Biochemist: A cysteine in a loop, just past an isoleucine and a serine, stands out at this otherwise rather acidic site on our target, ferredoxin.

The target sequence is: MKVYTMVDQETCISCGACGASAPDLFDYNDEGLSYFIGDNNEGNTPIDEELLEDLEDAIDGCPTDSIKKSSEAFHGDPANEHSVSI

The starting minibinder, 92 residues long, is: SRSRREALEAAVEAFAEVMEKQSDRAFDLIAKRIEKARELGNREYWFALFRAYVRLAGEDVDDFSDEEVDEMLDEFIERVSEVLERIRRRRR

Folding the sequences together gives this model.
């Protein structure tokens, strides 16, 4: 099972929660917006299975639902979200 | 369900924990956005932040009346601002 992630930076409010709950997945750019570290927010690099729980915690904690997950690569577009369950 | 005071305290404590963990750079960037929201009176932003930290603390703002949430939000704004100032002083 492959899981991809990225942040929709148009809706991110920089609350700080995702970087705290999932520091191996998300950091903040110079504008204070969260981004997926693994490929600079392209959403094309699958997440290690050991980090999936951290991803779910970050998604659950995001008040604007800006953190996306997908069974397929995003190609830099957060709208390319395809259902994935775990 | 918890009392509104307990939920508010848990949300403030969660905020403090999250912000204490930030690098100096991340702290400054996040704090700047929060302080701007206070200056502008951006209550929609503050509600989103409050809802996030109530949820992170294991509660749900929907468990409280609109009037309770409004009162909790006013206090949350004050408490969060105090937390940011306390952390900033320690980082000097």
């Amino acid at each position: 099972m492959k899981v991809y992630t990225m942040v929709d930076q148009e809706t991110c409010i920089s609350c700080g929660a995702c970087g705290a709950s999932a520091p191996d997945l998300f950091d903040y750019n110079d504008e204070g917006l969260s981004y997926f570290i693994g490929d600079n927010n392209e959403g094309n690099t699958p997440i290690d299975e050991e980090l999936l729980e951290d991803l779910e915690d970050a998604i659950d904690g995001c008040p604007t639902d800006s953190i996306k997950k997908s069974s397929e690569a995003f190609h830099g577009d957060p709208a390319n979200e395809h259902s994935v369950s775990i | 369900s918890r009392s509104r005071r307990e939920a508010l305290e848990a949300a403030v404590e969660a905020f403090a924990e999250v912000m204490e963990k930030q690098s100096d750079r991340a702290f400054d960037l996040i704090a700047k956005r929060i302080e701007k929201a206070r200056e502008l009176g951006n209550r929609e932003y503050w509600f989103a932040l409050f809802r996030a930290y109530v949820r992170l603390a294991g509660e749900d703002v929907d468990d409280f009346s609109d009037e309770e949430v409004d009162e909790m939000l006013d206090e949350f704004i004050e408490r969060v601002s105090e937390v940011l100032e306390r952390i900033r002083r320690r980082r000097r």

Structural biologist: Bear in mind that every structure and binding effect here is computed, not measured.

Biochemist: What does A26->E do in the binder's second helix?

Structural biologist: The starting design has no reliable placement on the target, so A26 has no known partners. Predicted binding is reduced. The variant doesn't settle either, leaving no contacts to explain the result, and the start remains the working design.

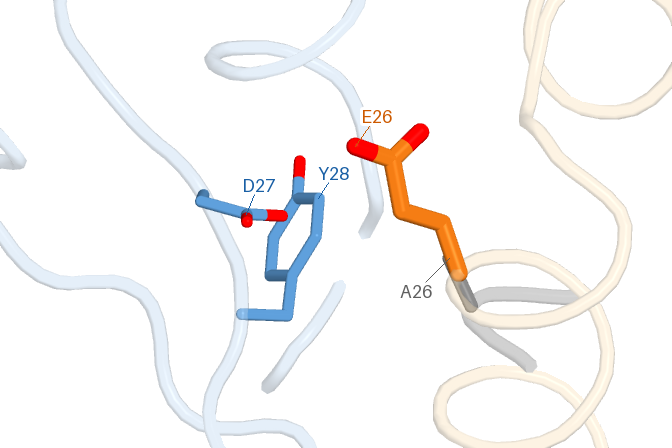
A26->E near target D27 and Y28, with the old side chain gray, the new one orange and target residues blue. Each close-up shows one of several predicted models, with close polar atoms joined by dashes; the text counts only contacts that most of the models share.

Biochemist: And L29->A, further along that helix?

Structural biologist: L29 likewise has no assignable contacts. The modelled interaction gets stronger, and this becomes the working design. The binder now takes a definite position, with A29 just grazing target D30, E31 and G32. A smaller side chain probably lets the helix approach that loop.

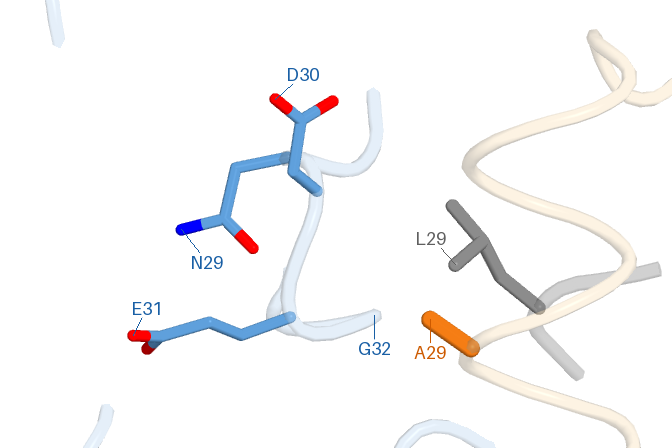
L29->A beside target N29, D30, E31 and G32.

Biochemist: With that in place, what about A26->Q?

Structural biologist: Binder A26 rests against target Y28. The variant is expected to be a weaker binder, so alanine stays. The docking becomes uncertain again, perhaps because glutamine needs more room than there is.

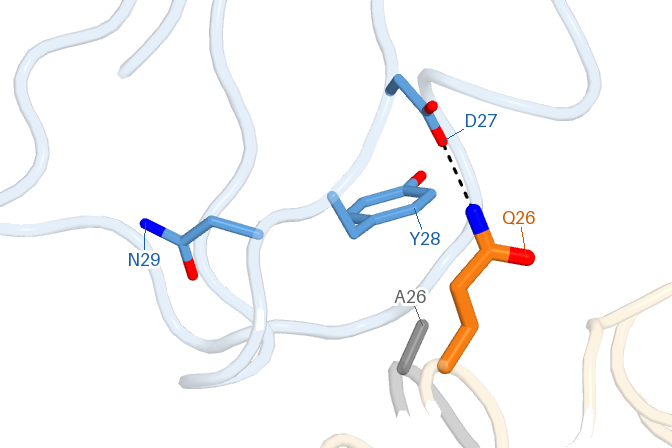
A26->Q with target D27, Y28 and N29.

Biochemist: How does Q22->V fare, in the loop before the second helix?

Structural biologist: Q22 only brushes target Y28. Predicted binding is reduced, and the mutation is dropped. Valine lies against target G16 and A20, and binder L56 meets target G61, but binder R25 loses its salt bridge to target D30. The new packing apparently doesn't repay the disturbance.

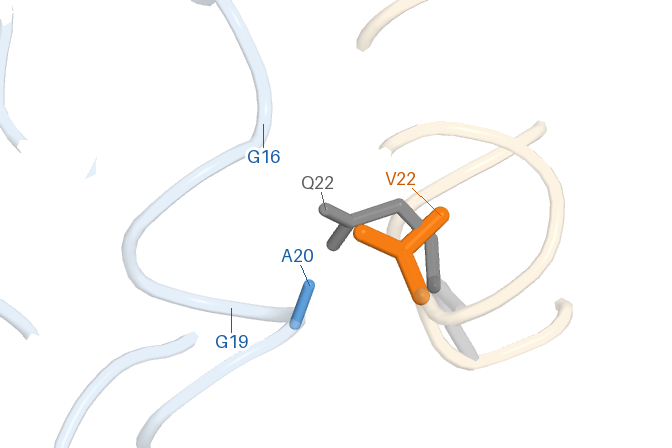
Q22->V near target G16, G19 and A20, with the old binder laid onto the new pose.

Biochemist: What happens with I34->Q/N42->D/Y53->M?

Structural biologist: I34 in the second helix and N42 in the following loop make no lasting target contact. Y53, in the third helix, lies against target C15 and hydrogen-bonds to its backbone. Predicted binding is improved, and all three mutations carry forward.

The binder shifts, with M53 still against C15 and Q34 and D42 still out of contact. Binder I30, A52 and L56 gain packing against target G32, C15 and A17 respectively, while binder R33 lets go of target S14 and binder Y45 loses a hydrogen bond to the target I13 backbone. The broader packing may explain the gain, but no single mutation can be credited.

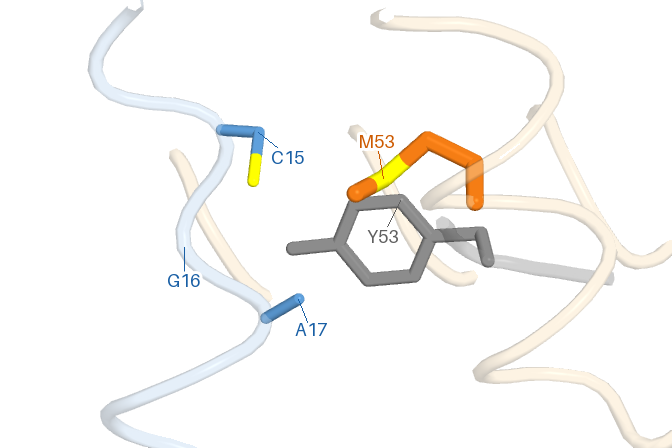
Y53->M beside target C15, G16 and A17.

Biochemist: And A26->Q/Y45->I?

Structural biologist: Binder A26 now sits against target D30, their backbones hydrogen-bonded, and Y45 in the third helix leans on target I13. The modelled interaction gets much weaker, so neither is kept. No dependable arrangement emerges. Crowding at 26, losing the ring at 45, or both could be responsible.

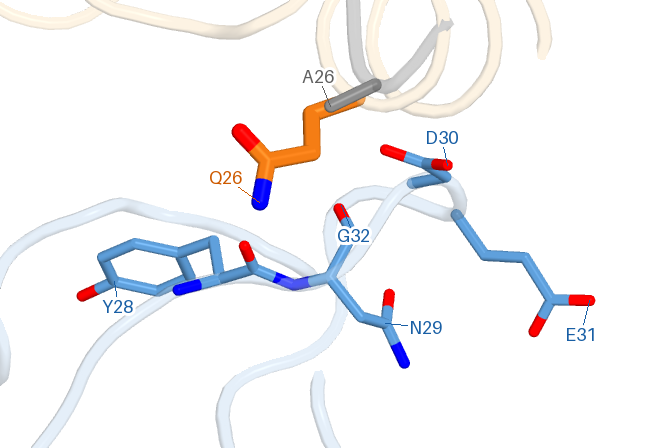
A26->Q near target Y28 through G32, with the variant laid onto the earlier design's pose.

Biochemist: What does L49->Q do in the third helix?

Structural biologist: The leucine contacts target C15. This design is expected to be a stronger binder and becomes the working design. Glutamine keeps the contact and adds a hydrogen bond to the C15 backbone, which leucine's side chain cannot make and which probably explains the gain. Binder Q22 also settles against target Y28, and binder R33 regains its bond to target S14, while M53 and L56 ease away from target C15 and A17.

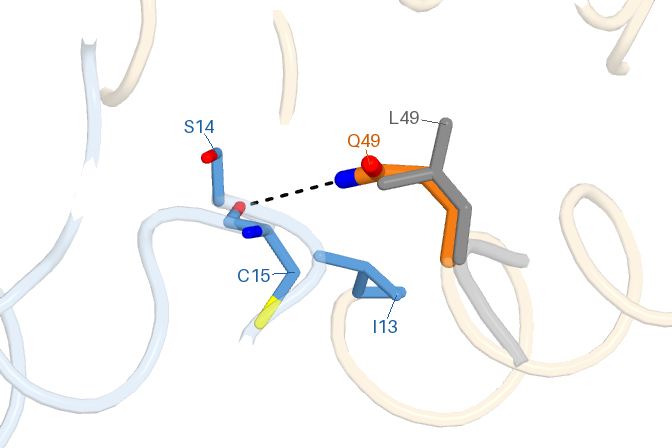
L49->Q with target I13, S14 and C15.

Biochemist: How does A26->Q alone behave in this background?

Structural biologist: Here A26 lightly touches target N29, D30 and G32. Predicted binding is sharply reduced, and alanine stays. The glutamine hydrogen-bonds to target D27 and lies against Y28, whose backbone gains a bond from binder R25. But binder A29 and I30 lose their packing with target E31 and G32, suggesting that the longer side chain levers the helix off that loop.

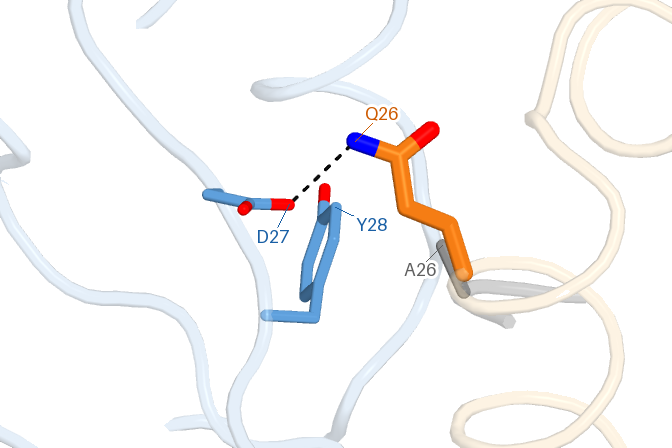
A26->Q near target D27 and Y28, with the old binder laid onto the new pose.

Biochemist: What about R33->F/L56->Y?

Structural biologist: R33, in the second helix, hydrogen-bonds to target S14 and the C12 backbone. L56, in the third, covers target A20. The pair is expected to give a far weaker binder and is set aside. The complex has no clear geometry. Phenylalanine cannot supply arginine's hydrogen bonds, and tyrosine may be too large beside A20, but the effects can't be separated.

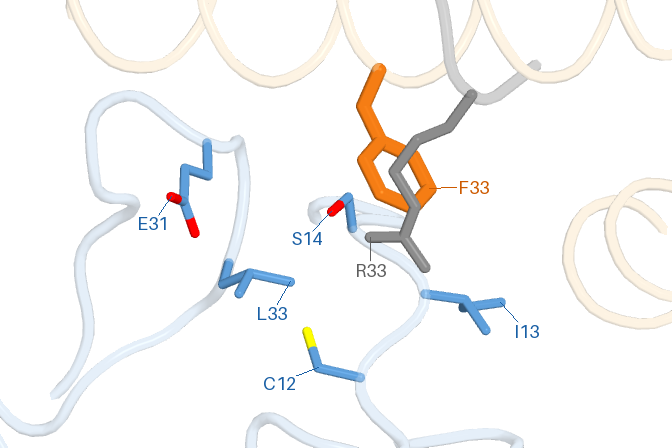
R33->F with target C12, I13, S14, E31 and L33.

Biochemist: And S23->N/Y45->F?

Structural biologist: Binder loop residue S23 skims target D30, and Y45 rests on target I13. The modelled interaction gets much weaker, leaving the working design as it is. The variant can't be placed reliably. The tyrosine hydroxyl may matter, or the loop may need its small serine; the contacts don't say which.

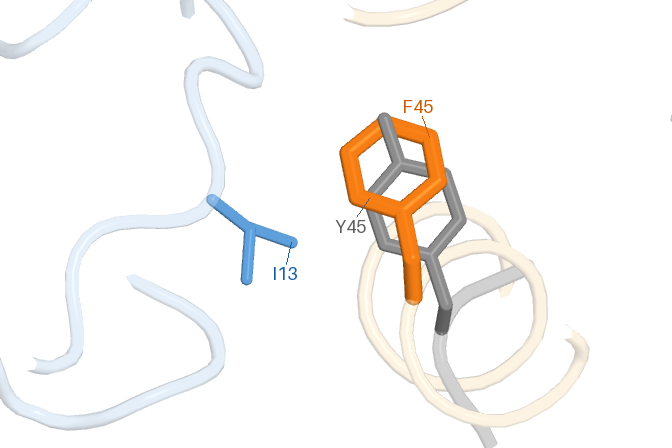
Y45->F beside target I13.

Biochemist: What comes of Q22->Y/A29->N/A52->V?

Structural biologist: Q22 lies against target Y28, A29 against target E31, and A52, in the third helix, against target C15 and P63. Predicted binding is greatly reduced, and none is retained. No convincing docking remains. All three side chains grow, so crowding is plausible, and it would fit the earlier preference for alanine over leucine at 29.

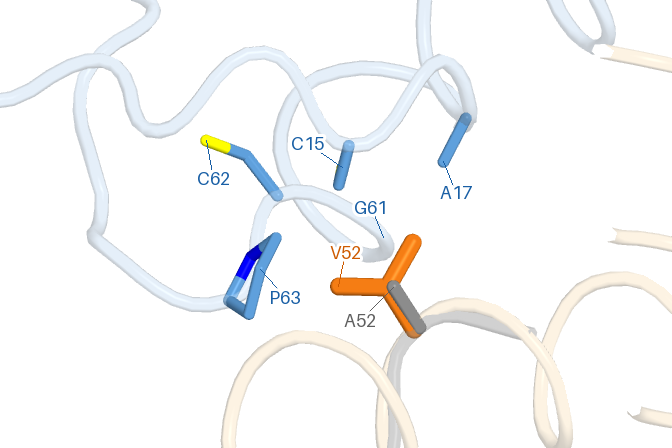
A52->V near target C15, A17 and G61 through P63, with the variant laid onto the earlier design's pose.

Biochemist: How about S23->H/R25->N/Q49->L?

Structural biologist: S23 grazes target D30, R25 in the second helix forms a salt bridge with it, and Q49 bonds to the target C15 backbone. A much weaker binder is expected, so the working design stands. H23 just reaches target Y28, N25 scarcely meets D30, and L49 touches C15 without the hydrogen bond. Losing two polar anchors is the likely cause, consistent with the earlier comparison at 49.

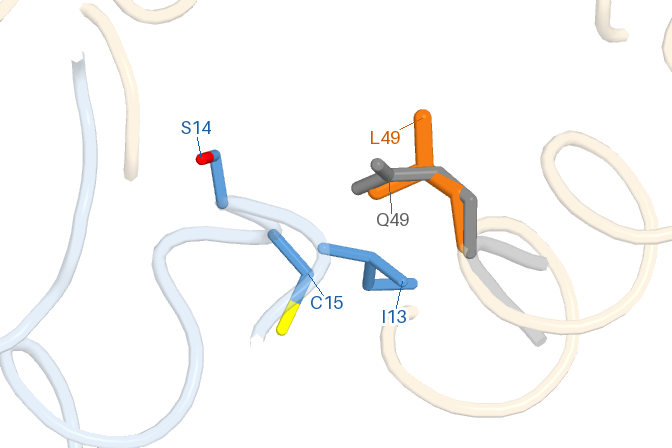
Q49->L with target I13, S14 and C15.

Biochemist: And R33->H/Q49->W/M53->I?

Structural biologist: R33 and Q49 supply hydrogen bonds to target C12, S14 and C15, while M53 only brushes target C15 and A17. The modelled interaction gets far weaker, and the set is discarded. The binder's position becomes undefined. Histidine may be too short and tryptophan too bulky to keep those bonds, though the blame can't be apportioned.

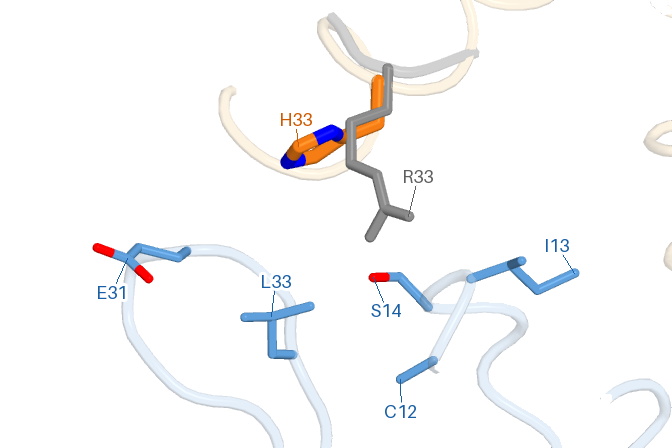
R33->H near target C12, I13, S14, E31 and L33, with the variant laid onto the earlier design's pose.

Biochemist: What does M53->W do by itself?

Structural biologist: The methionine has just those glancing contacts with target C15 and A17. Predicted binding is strongly reduced, so it stays. Tryptophan presses on C15, but binder Q49 loses its hydrogen bond there, and binder Q22 and I30 come away from target Y28 and G32. The large ring seems to win its own contact by displacing others.

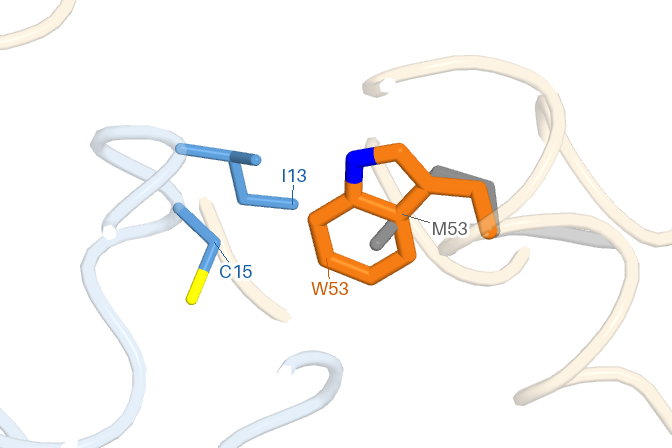
M53->W near target I13 and C15, with the old binder laid onto the new pose.

Biochemist: What about R25->T/R92->Q?

Structural biologist: R25 lies against target D30 in that salt bridge, and R92, at the binder's C-terminus, has no persistent partner. The modelled interaction gets stronger, and both join the working design. Threonine keeps the packing and hydrogen-bonds to D30, while Q92 stays out of contact. A short hydroxyl side chain may suit this aspartate better than a long, flexible arginine, although a contribution from 92 can't be excluded.

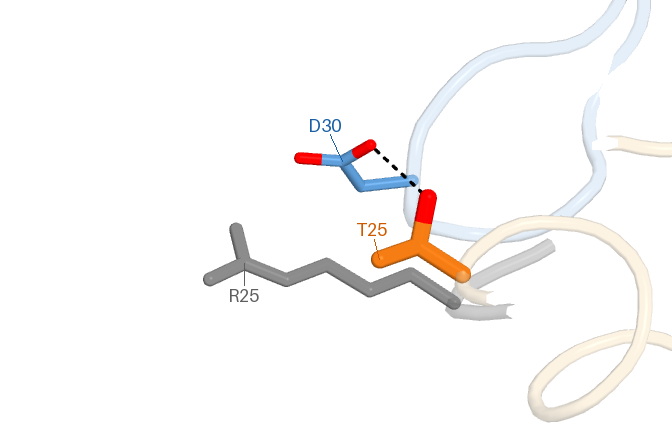
R25->T beside target D30.

Biochemist: With threonine next door, what does A26->Q do?

Structural biologist: A26 is in faint contact with target N29 and G32. Predicted binding is again greatly reduced, and alanine remains. The variant finds no consistent placement, so space there still appears limited.

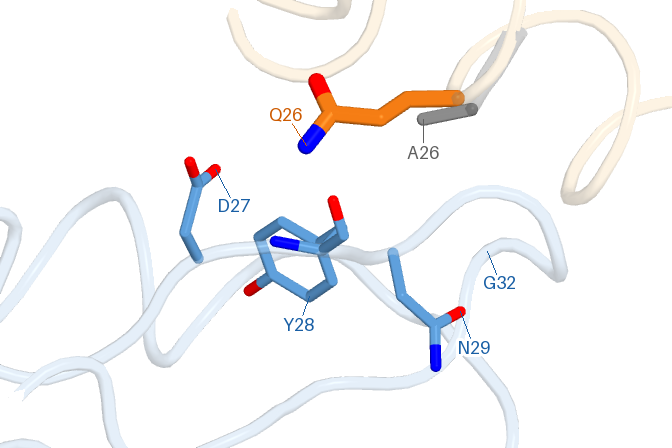
A26->Q near target D27, Y28, N29 and G32, with the variant laid onto the earlier design's pose.

Biochemist: And Q22->L?

Structural biologist: Q22 rests on target Y28. This is expected to be a much weaker binder, so glutamine is kept. Leucine also lies on Y28, but binder R55 loses its salt bridge to target D57. A subtle repositioning may be involved; the local contacts don't explain so large a drop.

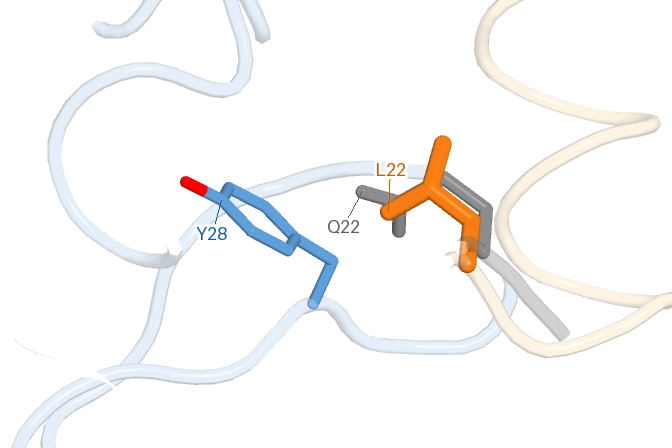
Q22->L beside target Y28.

Biochemist: Which design comes out best overall?

Structural biologist: The one carrying R25->T/L29->A/I34->Q/N42->D/L49->Q/Y53->M/R92->Q. Its predicted binding is greatly improved over the start, and its interface is modelled with confidence.

Its sequence is: SRSRREALEAAVEAFAEVMEKQSDTAFDAIAKRQEKARELGDREYWFAQFRAMVRLAGEDVDDFSDEEVDEMLDEFIERVSEVLERIRRRRQ

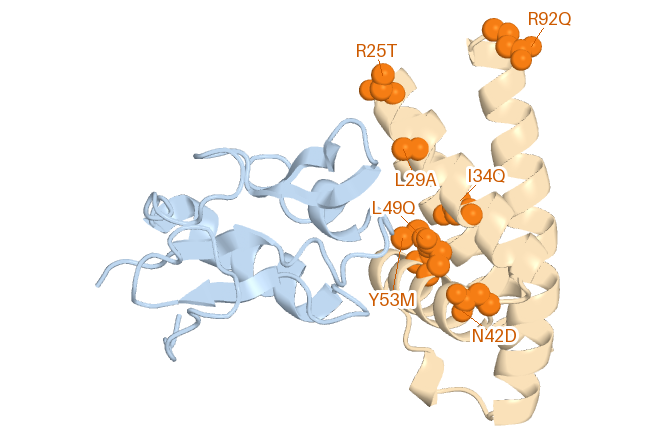
The whole final complex, with the target pale blue, the binder pale orange and side chains that differ from the start as orange spheres.

Biochemist: So what does this target want from a binder?

Structural biologist: The predictions favor hydrogen bonds into its cysteine loop: glutamine at binder 49 for the C15 backbone, and arginine at 33 for S14 and the C12 backbone. Packing surrounds them, with binder V18 on target G16, I30 on S14 and G32, Y45 on I13, A48 on P63, A52 on C15 and P63, and L56 on A20. Polar side chains hold the edges, with binder T25 bonding to target D30, R55 pairing with D57, R51 reaching the P63 backbone and Q22 lying on Y28.

They also favor alanine at binder 26 and 29, where the helix passes close to the target's D30 to G32 loop. They disfavor longer side chains there, tryptophan at 53, and valine or leucine at 22. Changes at 23, 33, 45, 52 and 56 look risky too, though they appear only in combinations. Above all, the predictions argue against gaining one new contact at the expense of the close fit and polar bonds around it.